Student: A phenylalanine on one of the target's loops lies against the helix of a 65-residue minibinder. The target is a phage head morphogenesis domain-containing protein from the Pseudomonas syringae group.

Target sequence: MKRELDLKTQVSDEELNAMRMRNLEADIAEYSRLGFEVLYMHLSGLSSVSRRSHVERSGELFTGQEMIDWWSREENSVACRCSFAAVMVDQDGKPRSELLVTRVRQARDKWLAG

Starting binder: QPSLFDLLKREAEEIAEAAIERGVDSIPISFTVPAEDDDDDDDAYFYRLRLSNGEFRLRVVYKLN

Co-folded model of the target and the binder:
């Protein structure tokens, strides 16, 4: 399946935060309704303007509520360009896709080292 | 070796497939990737994968920068 681009005008930081929170809340509600065992992985873009404290979260897994609470704090959501992805986990909270999580953490660690 | 985009998309597709196994035939699933490399463009995008009527459709929802 090829990626389809449907570009819109540049969004403000406030619009981005609202969209991110809306999508996160919708996914949390739906996956809970379906009984899925998921956690949410924080994702930094790892750019030259990324905030170090936000990069340190990249590749770490949180509950949906932890993700909502963190971005609900203005100090964390202001100018934040980070994203998230739901990750299926087992009963012990271990991600089913270890490669995905490992790759994100390796990229994070490389950024932090250099 | 798969890209981070490929790994994230695959994870979203696996969640959608699990939803199908539970009898759900229409579910939007969001994931976001801060960068893409298709067109020499370093712009970051939010993506949304939608399952509807047994068909996956991947869309860019917003340009971030």
């Amino acid at each position: 399946m090829k990626r389809e681009l449907d570009l819109k005008t540049q969004v403000s930081d406030e619009e981005l935060n609202a969209m991110r929170m809306r999508n996160l809340e919708a996914d949390i509600a739906e996956y809970s309704r379906l009984g899925f065992e998921v956690l949410y992985m924080h994702l930094s873009g790892l750019s030259s303007v990324s905030r170090r404290s936000h990069v340190e979260r990249s590749g770490e897994l949180f509950t949906g509520q932890e993700m909502i609470d963190w971005w609900s704090r203005e100090e964390n959501s202001v100018a934040c360009r980070c994203s998230f992805a739901a990750v299926m986990v087992d009963q012990d909270g271990k991600p089913r896709s270890e490669l995905l999580v490992t790759r994100v953490r390796q990229a994070r660690d490389k950024w932090l080292a250099g | 070796q798969p890209s981070l985009f490929d790994l994230l998309k695959r994870e979203a597709e696996e969640i959608a497939e699990a939803a199908i196994e539970r009898g759900v035939d229409s579910i939007p699933i969001s994931f976001t990737v801060p960068a893409e490399d298709d067109d020499d463009d370093d712009d970051a995008y939010f993506y949304r994968l939608r399952l509807s009527n047994g068909e996956f459709r991947l869309r860019v929802v917003y340009k971030l920068n």

How do the two fit together?

Tutor: That phenylalanine is F36, and the binder's I15, A18, A19 and R22 gather around it. The start of the same helix meets the target's L99, L100 and R103, and the binder's strands lie near the target's M19, N23 and S83. All structures and binding outcomes here come from computation, not measurement. Each round compares a mutation with the baseline, the best design so far.

Student: What does V60K do, in the binder's third strand?

Tutor: It makes a better predicted binder and becomes the baseline. Valine only grazes the target's L5, D6 and L7, and lysine has no lasting contact. Elsewhere, binder L4 gains target V104 while binder I27 leaves target E30. Lysine may suit an exposed position, but the contacts give no clear explanation.

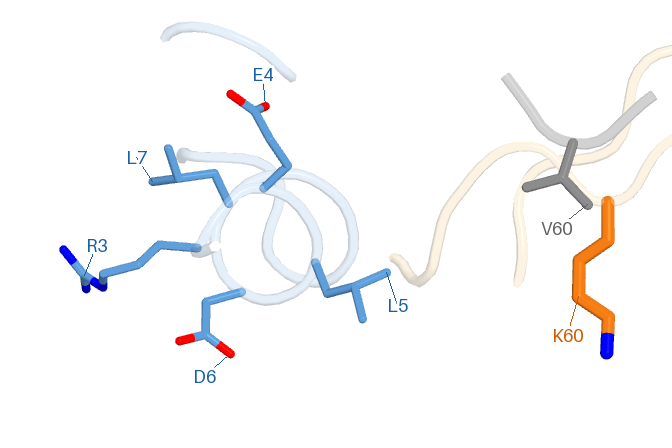
V60K beside target residues R3 to L7, with the old side chain gray, the new one orange and the target blue. These views use one predicted model apiece and draw its polar contacts as dashes; some don't hold up in repeat predictions, and the text doesn't count them.

Student: And L8Y, in the helix?

Tutor: Predicted binding is reduced. Leucine rests on the target's L100, and tyrosine also reaches M41 and L43. However, the pose shifts, and despite new contacts elsewhere, the binder's L4, T32 and P34 lose packing. The larger ring may fit only by displacing the binder.

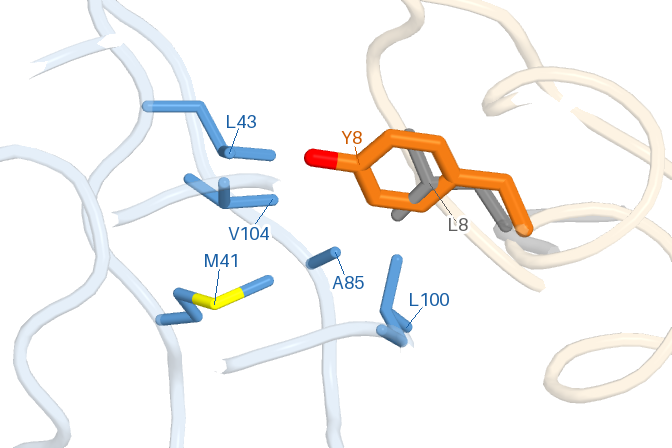
L8Y with the target's M41, L43, A85, L100 and V104.

Student: What about S3N, in the loop before the helix?

Tutor: That is a poorer predicted binder. Serine brushes the target's R103, and asparagine finds no regular partner. The salt bridge from binder D37 to target K110 also disappears, though its link to this mutation is unclear.

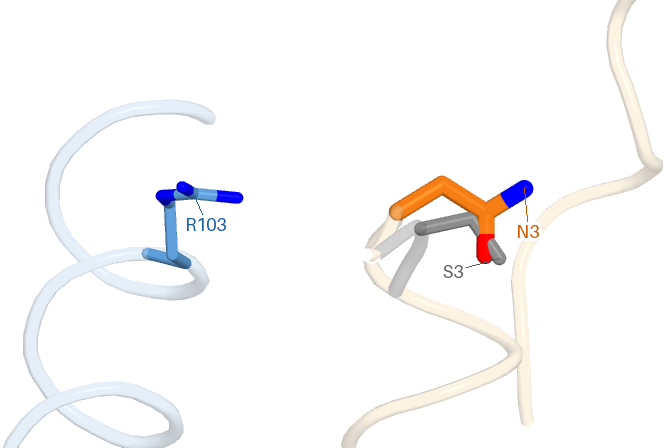
S3N with the target's R103.

Student: How does A19V fare, further along the helix?

Tutor: It is computed to be strongly unfavorable. Alanine sits against the target's F36. Valine touches both F36 and L34, but binder P34 comes away from target G45. A branched side chain probably crowds this close approach, and valine also suits helices less well than alanine.

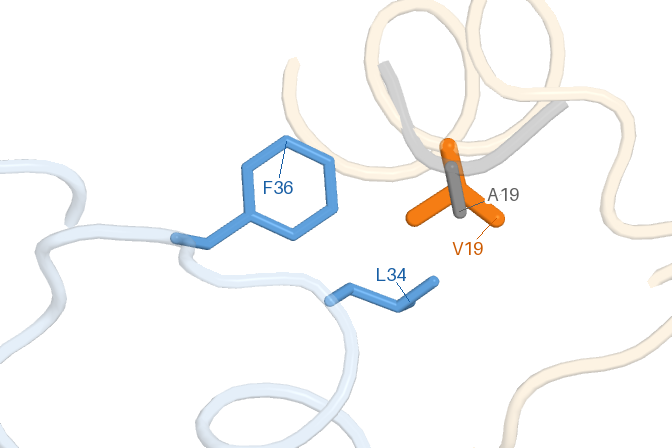
A19V with the target's L34 and F36.

Student: What happens with E11I, also in the helix?

Tutor: Predicted binding is greatly reduced. Glutamate lies against the target's V87 and L100 and hydrogen-bonds to the backbone of M88. Isoleucine keeps only L100. Its side chain cannot hydrogen-bond, so it likely removes an anchor among these nonpolar residues.

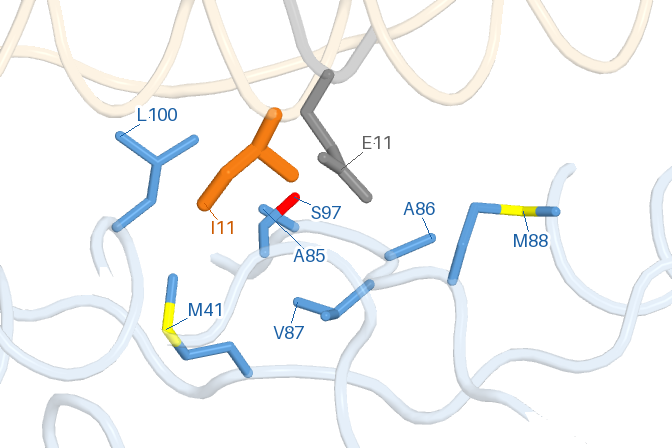
E11I with target residues including V87, M88 and L100.

Student: And E36D, in the loop after the first strand?

Tutor: Predicted binding is essentially unchanged, so the baseline stays. Glutamate hardly reaches the target's R103, and the shorter aspartate has no consistent contact. Gains and losses elsewhere seem to balance.

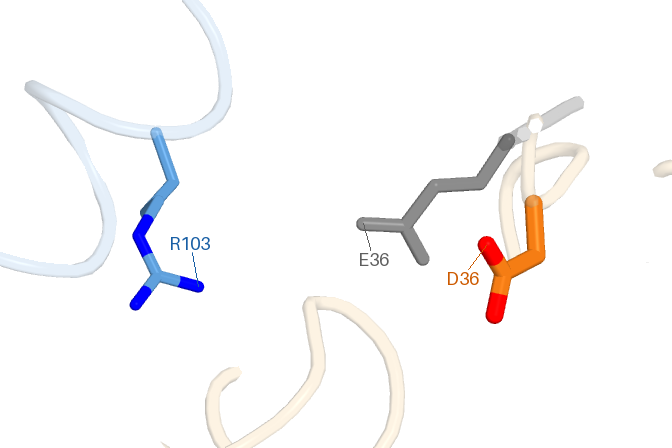
E36D with the target's R103.

Student: What does R48S do in the second strand?

Tutor: It gives a poorer predicted binder. Neither side chain holds a steady contact with the target in this comparison, so the contacts leave the result unexplained.

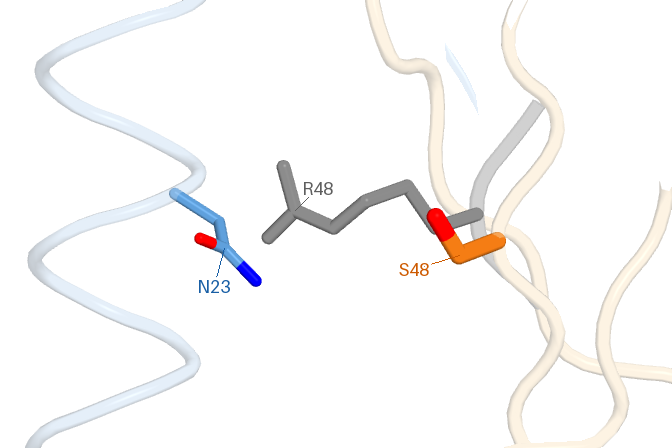
R48S with the target's N23.

Student: How about Y62I, in the third strand?

Tutor: The mutation is computed to be unfavorable. Tyrosine lies on the target's V11 and M19. Isoleucine keeps both and adds L16, while binder L4 loses target V104 and other contacts form. The ring or its hydroxyl may offer something that extra aliphatic contact cannot replace.

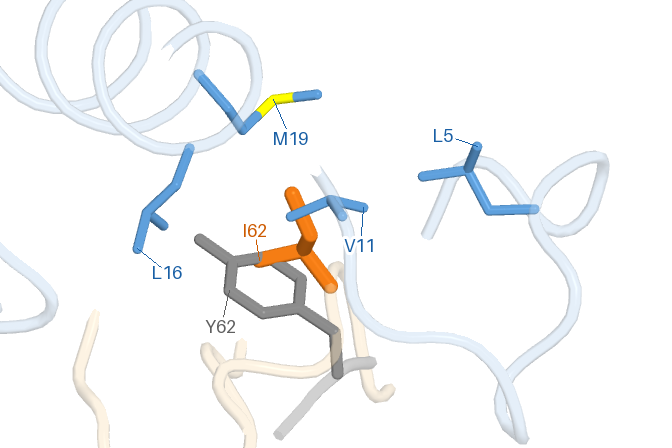
Y62I with the target's L5, V11, L16 and M19.

Student: What comes of F46L, in the second strand?

Tutor: Predicted binding stays about level, and the mutation is not kept. Phenylalanine only skims the target's N23 and S83, whereas leucine settles on M19. Binder Y45 also picks up target L7. Apparently the aromatic ring is dispensable.

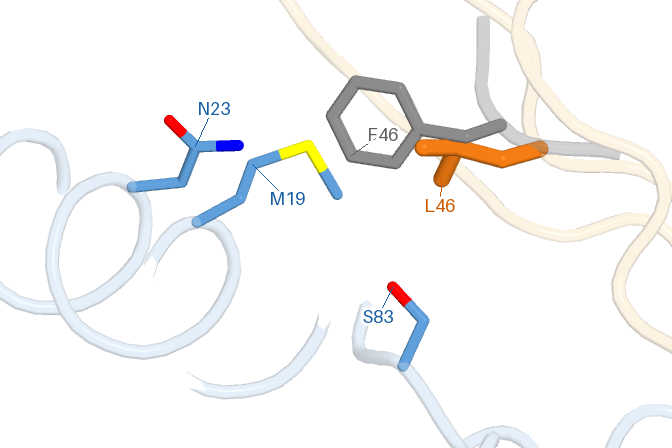
F46L with the target's M19, N23 and S83.

Student: And F46M, at the same position?

Tutor: Predicted binding is greatly improved, and this becomes the baseline, with K60 retained. Methionine fits against the target's N23, S83 and F84, where phenylalanine makes at most glancing contact. Binder S30 also gains hydrogen bonds to target D27, and binder I29 meets target Y31. A flexible, unbranched chain plausibly fits where a ring or a forked leucine cannot, letting the first strand settle too.

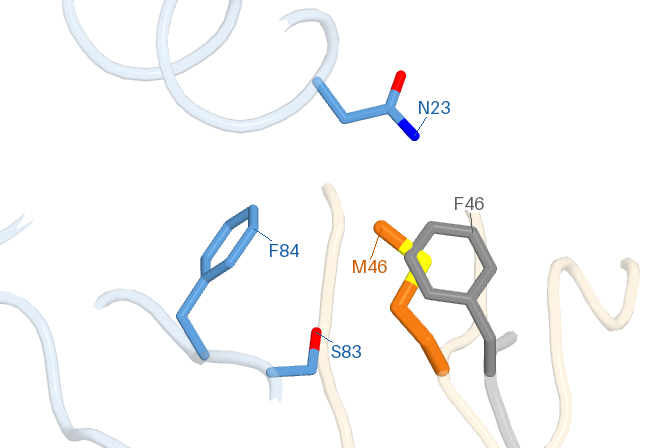
F46M with the target's N23, S83 and F84.

Student: What does L64I do, in the binder's closing loop?

Tutor: It is a poorer predicted binder. Leucine nestles against the target's G45, C82 and S83, while isoleucine holds only G45. Binder P34 also loses target G45 and L46. The two side chains are isomers, so the position of the branch seems to matter.

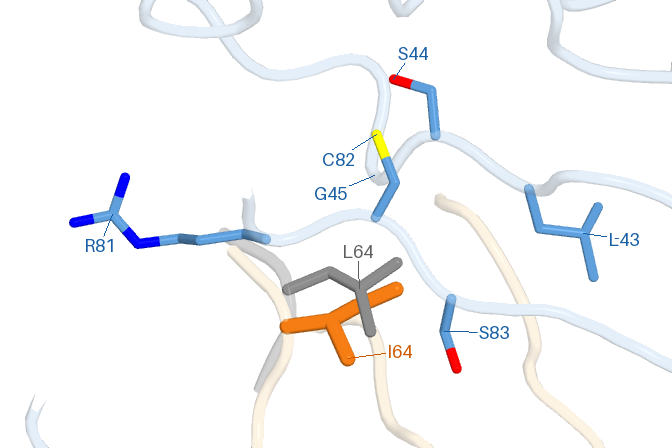
L64I with the target's L43 to G45 and R81 to S83.

Student: And L64F?

Tutor: That is computed to be very unfavorable. Phenylalanine gives up leucine's partners and lies on the target's L16 and R81 instead. Binder I29 also loses target Y31. The ring is probably too bulky for the space leucine fills.

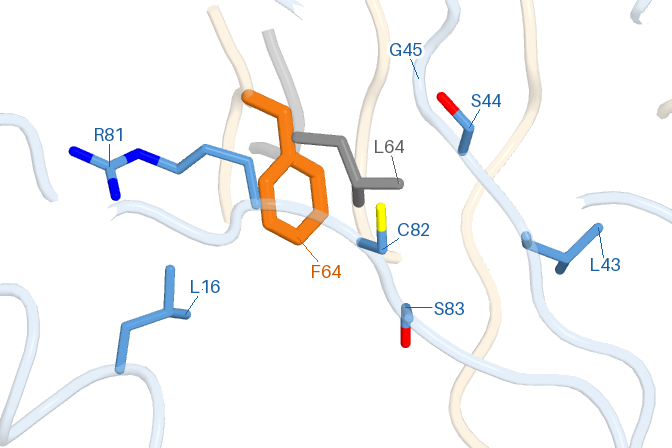
L64F with the target's L16, L43 to G45 and R81 to S83.

Student: How does I29V fare, in the first strand?

Tutor: It makes no appreciable difference to predicted binding, and I29 stays. Isoleucine leans on the target's Y31, which the shorter valine scarcely reaches. That contact alone appears to contribute little.

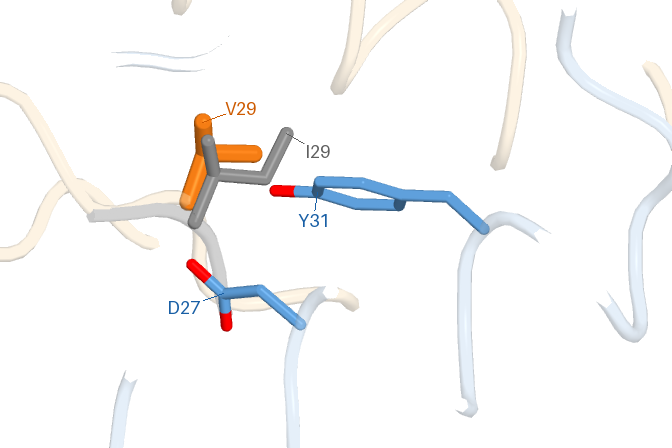
I29V with the target's D27 and Y31.

Student: What about L7Q, early in the helix?

Tutor: Predicted binding is reduced. Leucine covers the target's L99, L100 and R103. Glutamine stays on R103 and hydrogen-bonds to it, but lets go of both leucines. Binder E14 gains a salt bridge to target R96, while binder E11 and I15 lose some packing. The new polar contacts apparently fail to repay the lost hydrophobic cover.

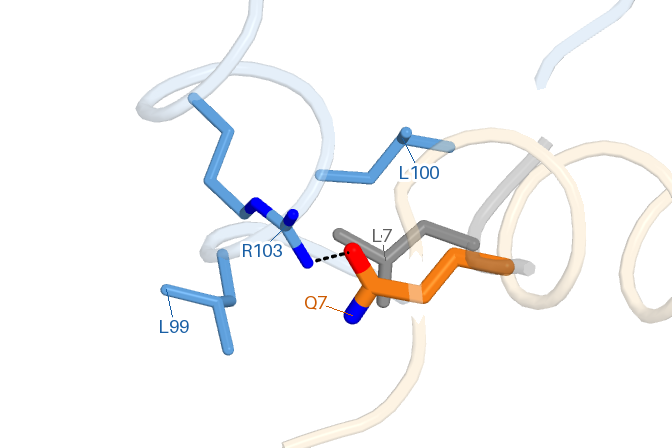
L7Q with the target's L99, L100 and R103.

Student: What happens with L64E, back in the closing loop?

Tutor: The result is a much poorer predicted binder. Glutamate lies against the target's R81 and hydrogen-bonds to the backbone of C82, but leucine's packing on G45, C82 and S83 is gone. A charged group seems ill suited to a spot that a nonpolar side chain fills closely.

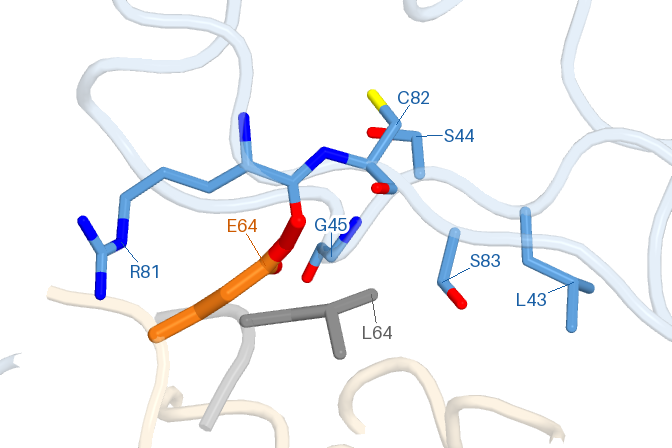
L64E with the target's L43 to G45 and R81 to S83.

Student: And P34S, just after the first strand?

Tutor: Predicted binding is sharply reduced. Proline sits against the target's L43, G45 and L46, and serine keeps none of them. Contacts made by the binder's L4, R22 and I29 go too. Proline likely supplies both a nonpolar surface and the rigidity to hold this loop in place.

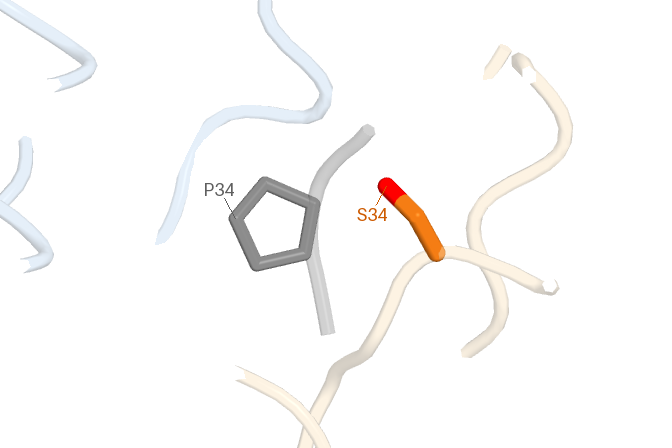
P34S, with the previous binder overlaid on the new pose and no target residue near enough to draw.

Student: What does N65H do, at the binder's C-terminus?

Tutor: It is computed to be unfavorable. Asparagine just brushes the target's S47, and histidine is equally loose against Q10 and R81. Such faint contacts do not account for the change.

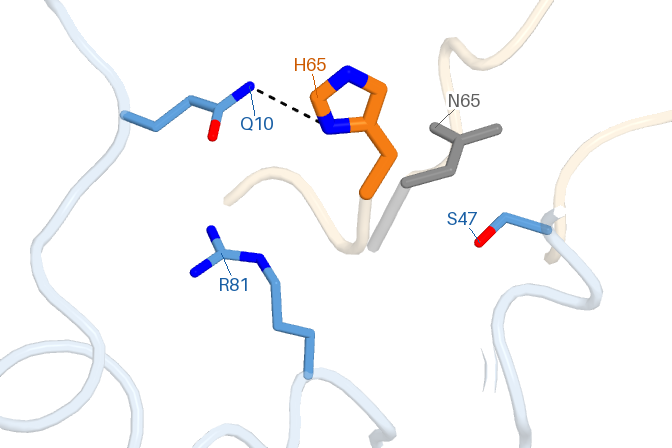
N65H with the target's Q10, S47 and R81.

Student: How about L64Q?

Tutor: It is a far poorer predicted binder. Glutamine keeps the target's G45 and hydrogen-bonds to the backbone of L43 and R81, yet loses packing on C82 and S83. Every replacement here loses that packing, which suggests that leucine's shape is worth more than added hydrogen bonds.

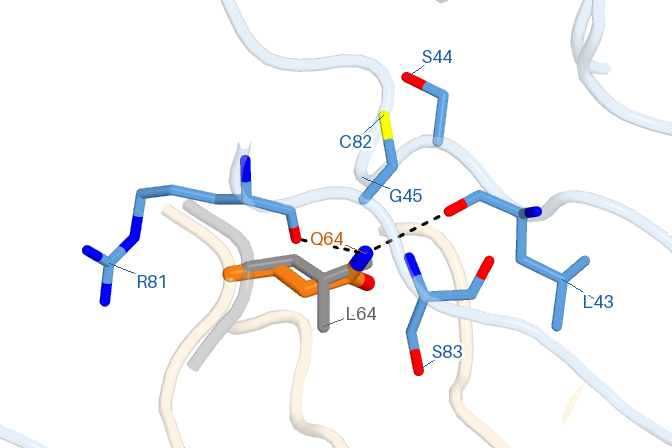
L64Q with the target's L43 to G45 and R81 to S83.

Student: And S30N, in the first strand?

Tutor: That is computed to be highly unfavorable. Serine hydrogen-bonds to the target's D27 through both side chain and backbone, and touches F84. Asparagine loses all this and only grazes N23. Binder T32 also loses a hydrogen bond to the backbone of target F84, so the larger side chain may push the strand out of place.

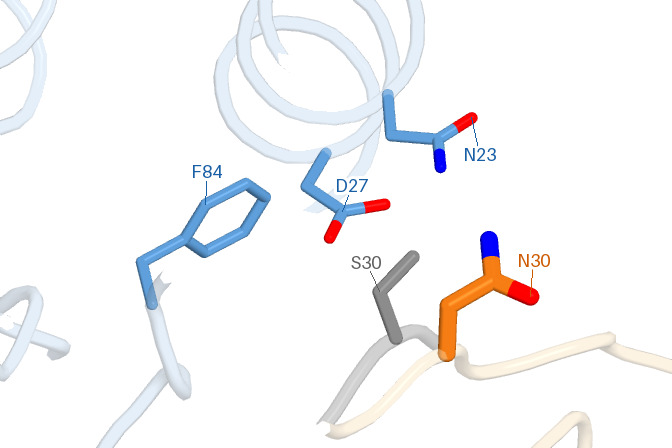
S30N with the target's N23, D27 and F84.

Student: Which design comes out best overall?

Tutor: The one carrying V60K and F46M. It is a far better predicted binder than the start, and its interface is modelled with confidence.

Final binder: QPSLFDLLKREAEEIAEAAIERGVDSIPISFTVPAEDDDDDDDAYMYRLRLSNGEFRLRKVYKLN

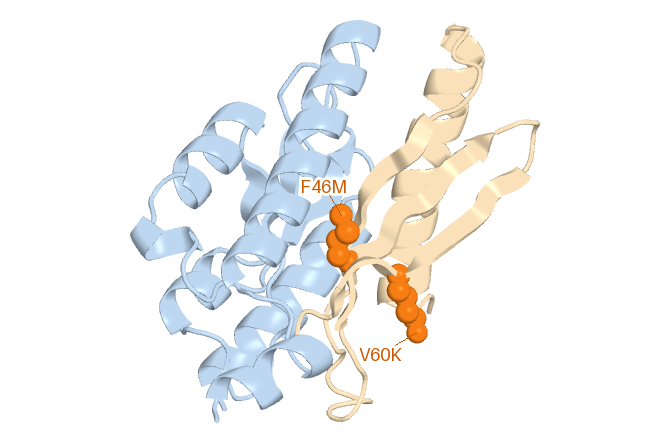
The whole final complex, with the target pale blue, the binder pale orange and the side chains that differ from the start as orange spheres.

Student: So what does this target want from a binder?

Tutor: Along the binder's helix, the predictions favor leucines at 7 and 8 against the target's L100, a glutamate at 11 that bonds to the target's M88 backbone, and a small alanine at 19 beside the target's F36.

In the strands, they favor flexible methionine at 46 against the target's N23, S83 and F84, and a small serine at 30 bonding to the target's D27. Binder T32 pairs with target F84, though no mutation tests it. Tyrosine is preferred at 62, as are arginine at 48 and lysine at 60 for less evident reasons. In the loops, proline at 34 and leucine at 64 fit around the target's G45. Binder positions 29 and 36 tolerate the conservative changes tried.

The predictions argue against added bulk at 8, 19, 30 and 64, polar replacements at 7, 34 and 64, and giving up the hydrogen bond at 11. On this target, new contacts are not expected to help binding if they come at the expense of a close existing fit.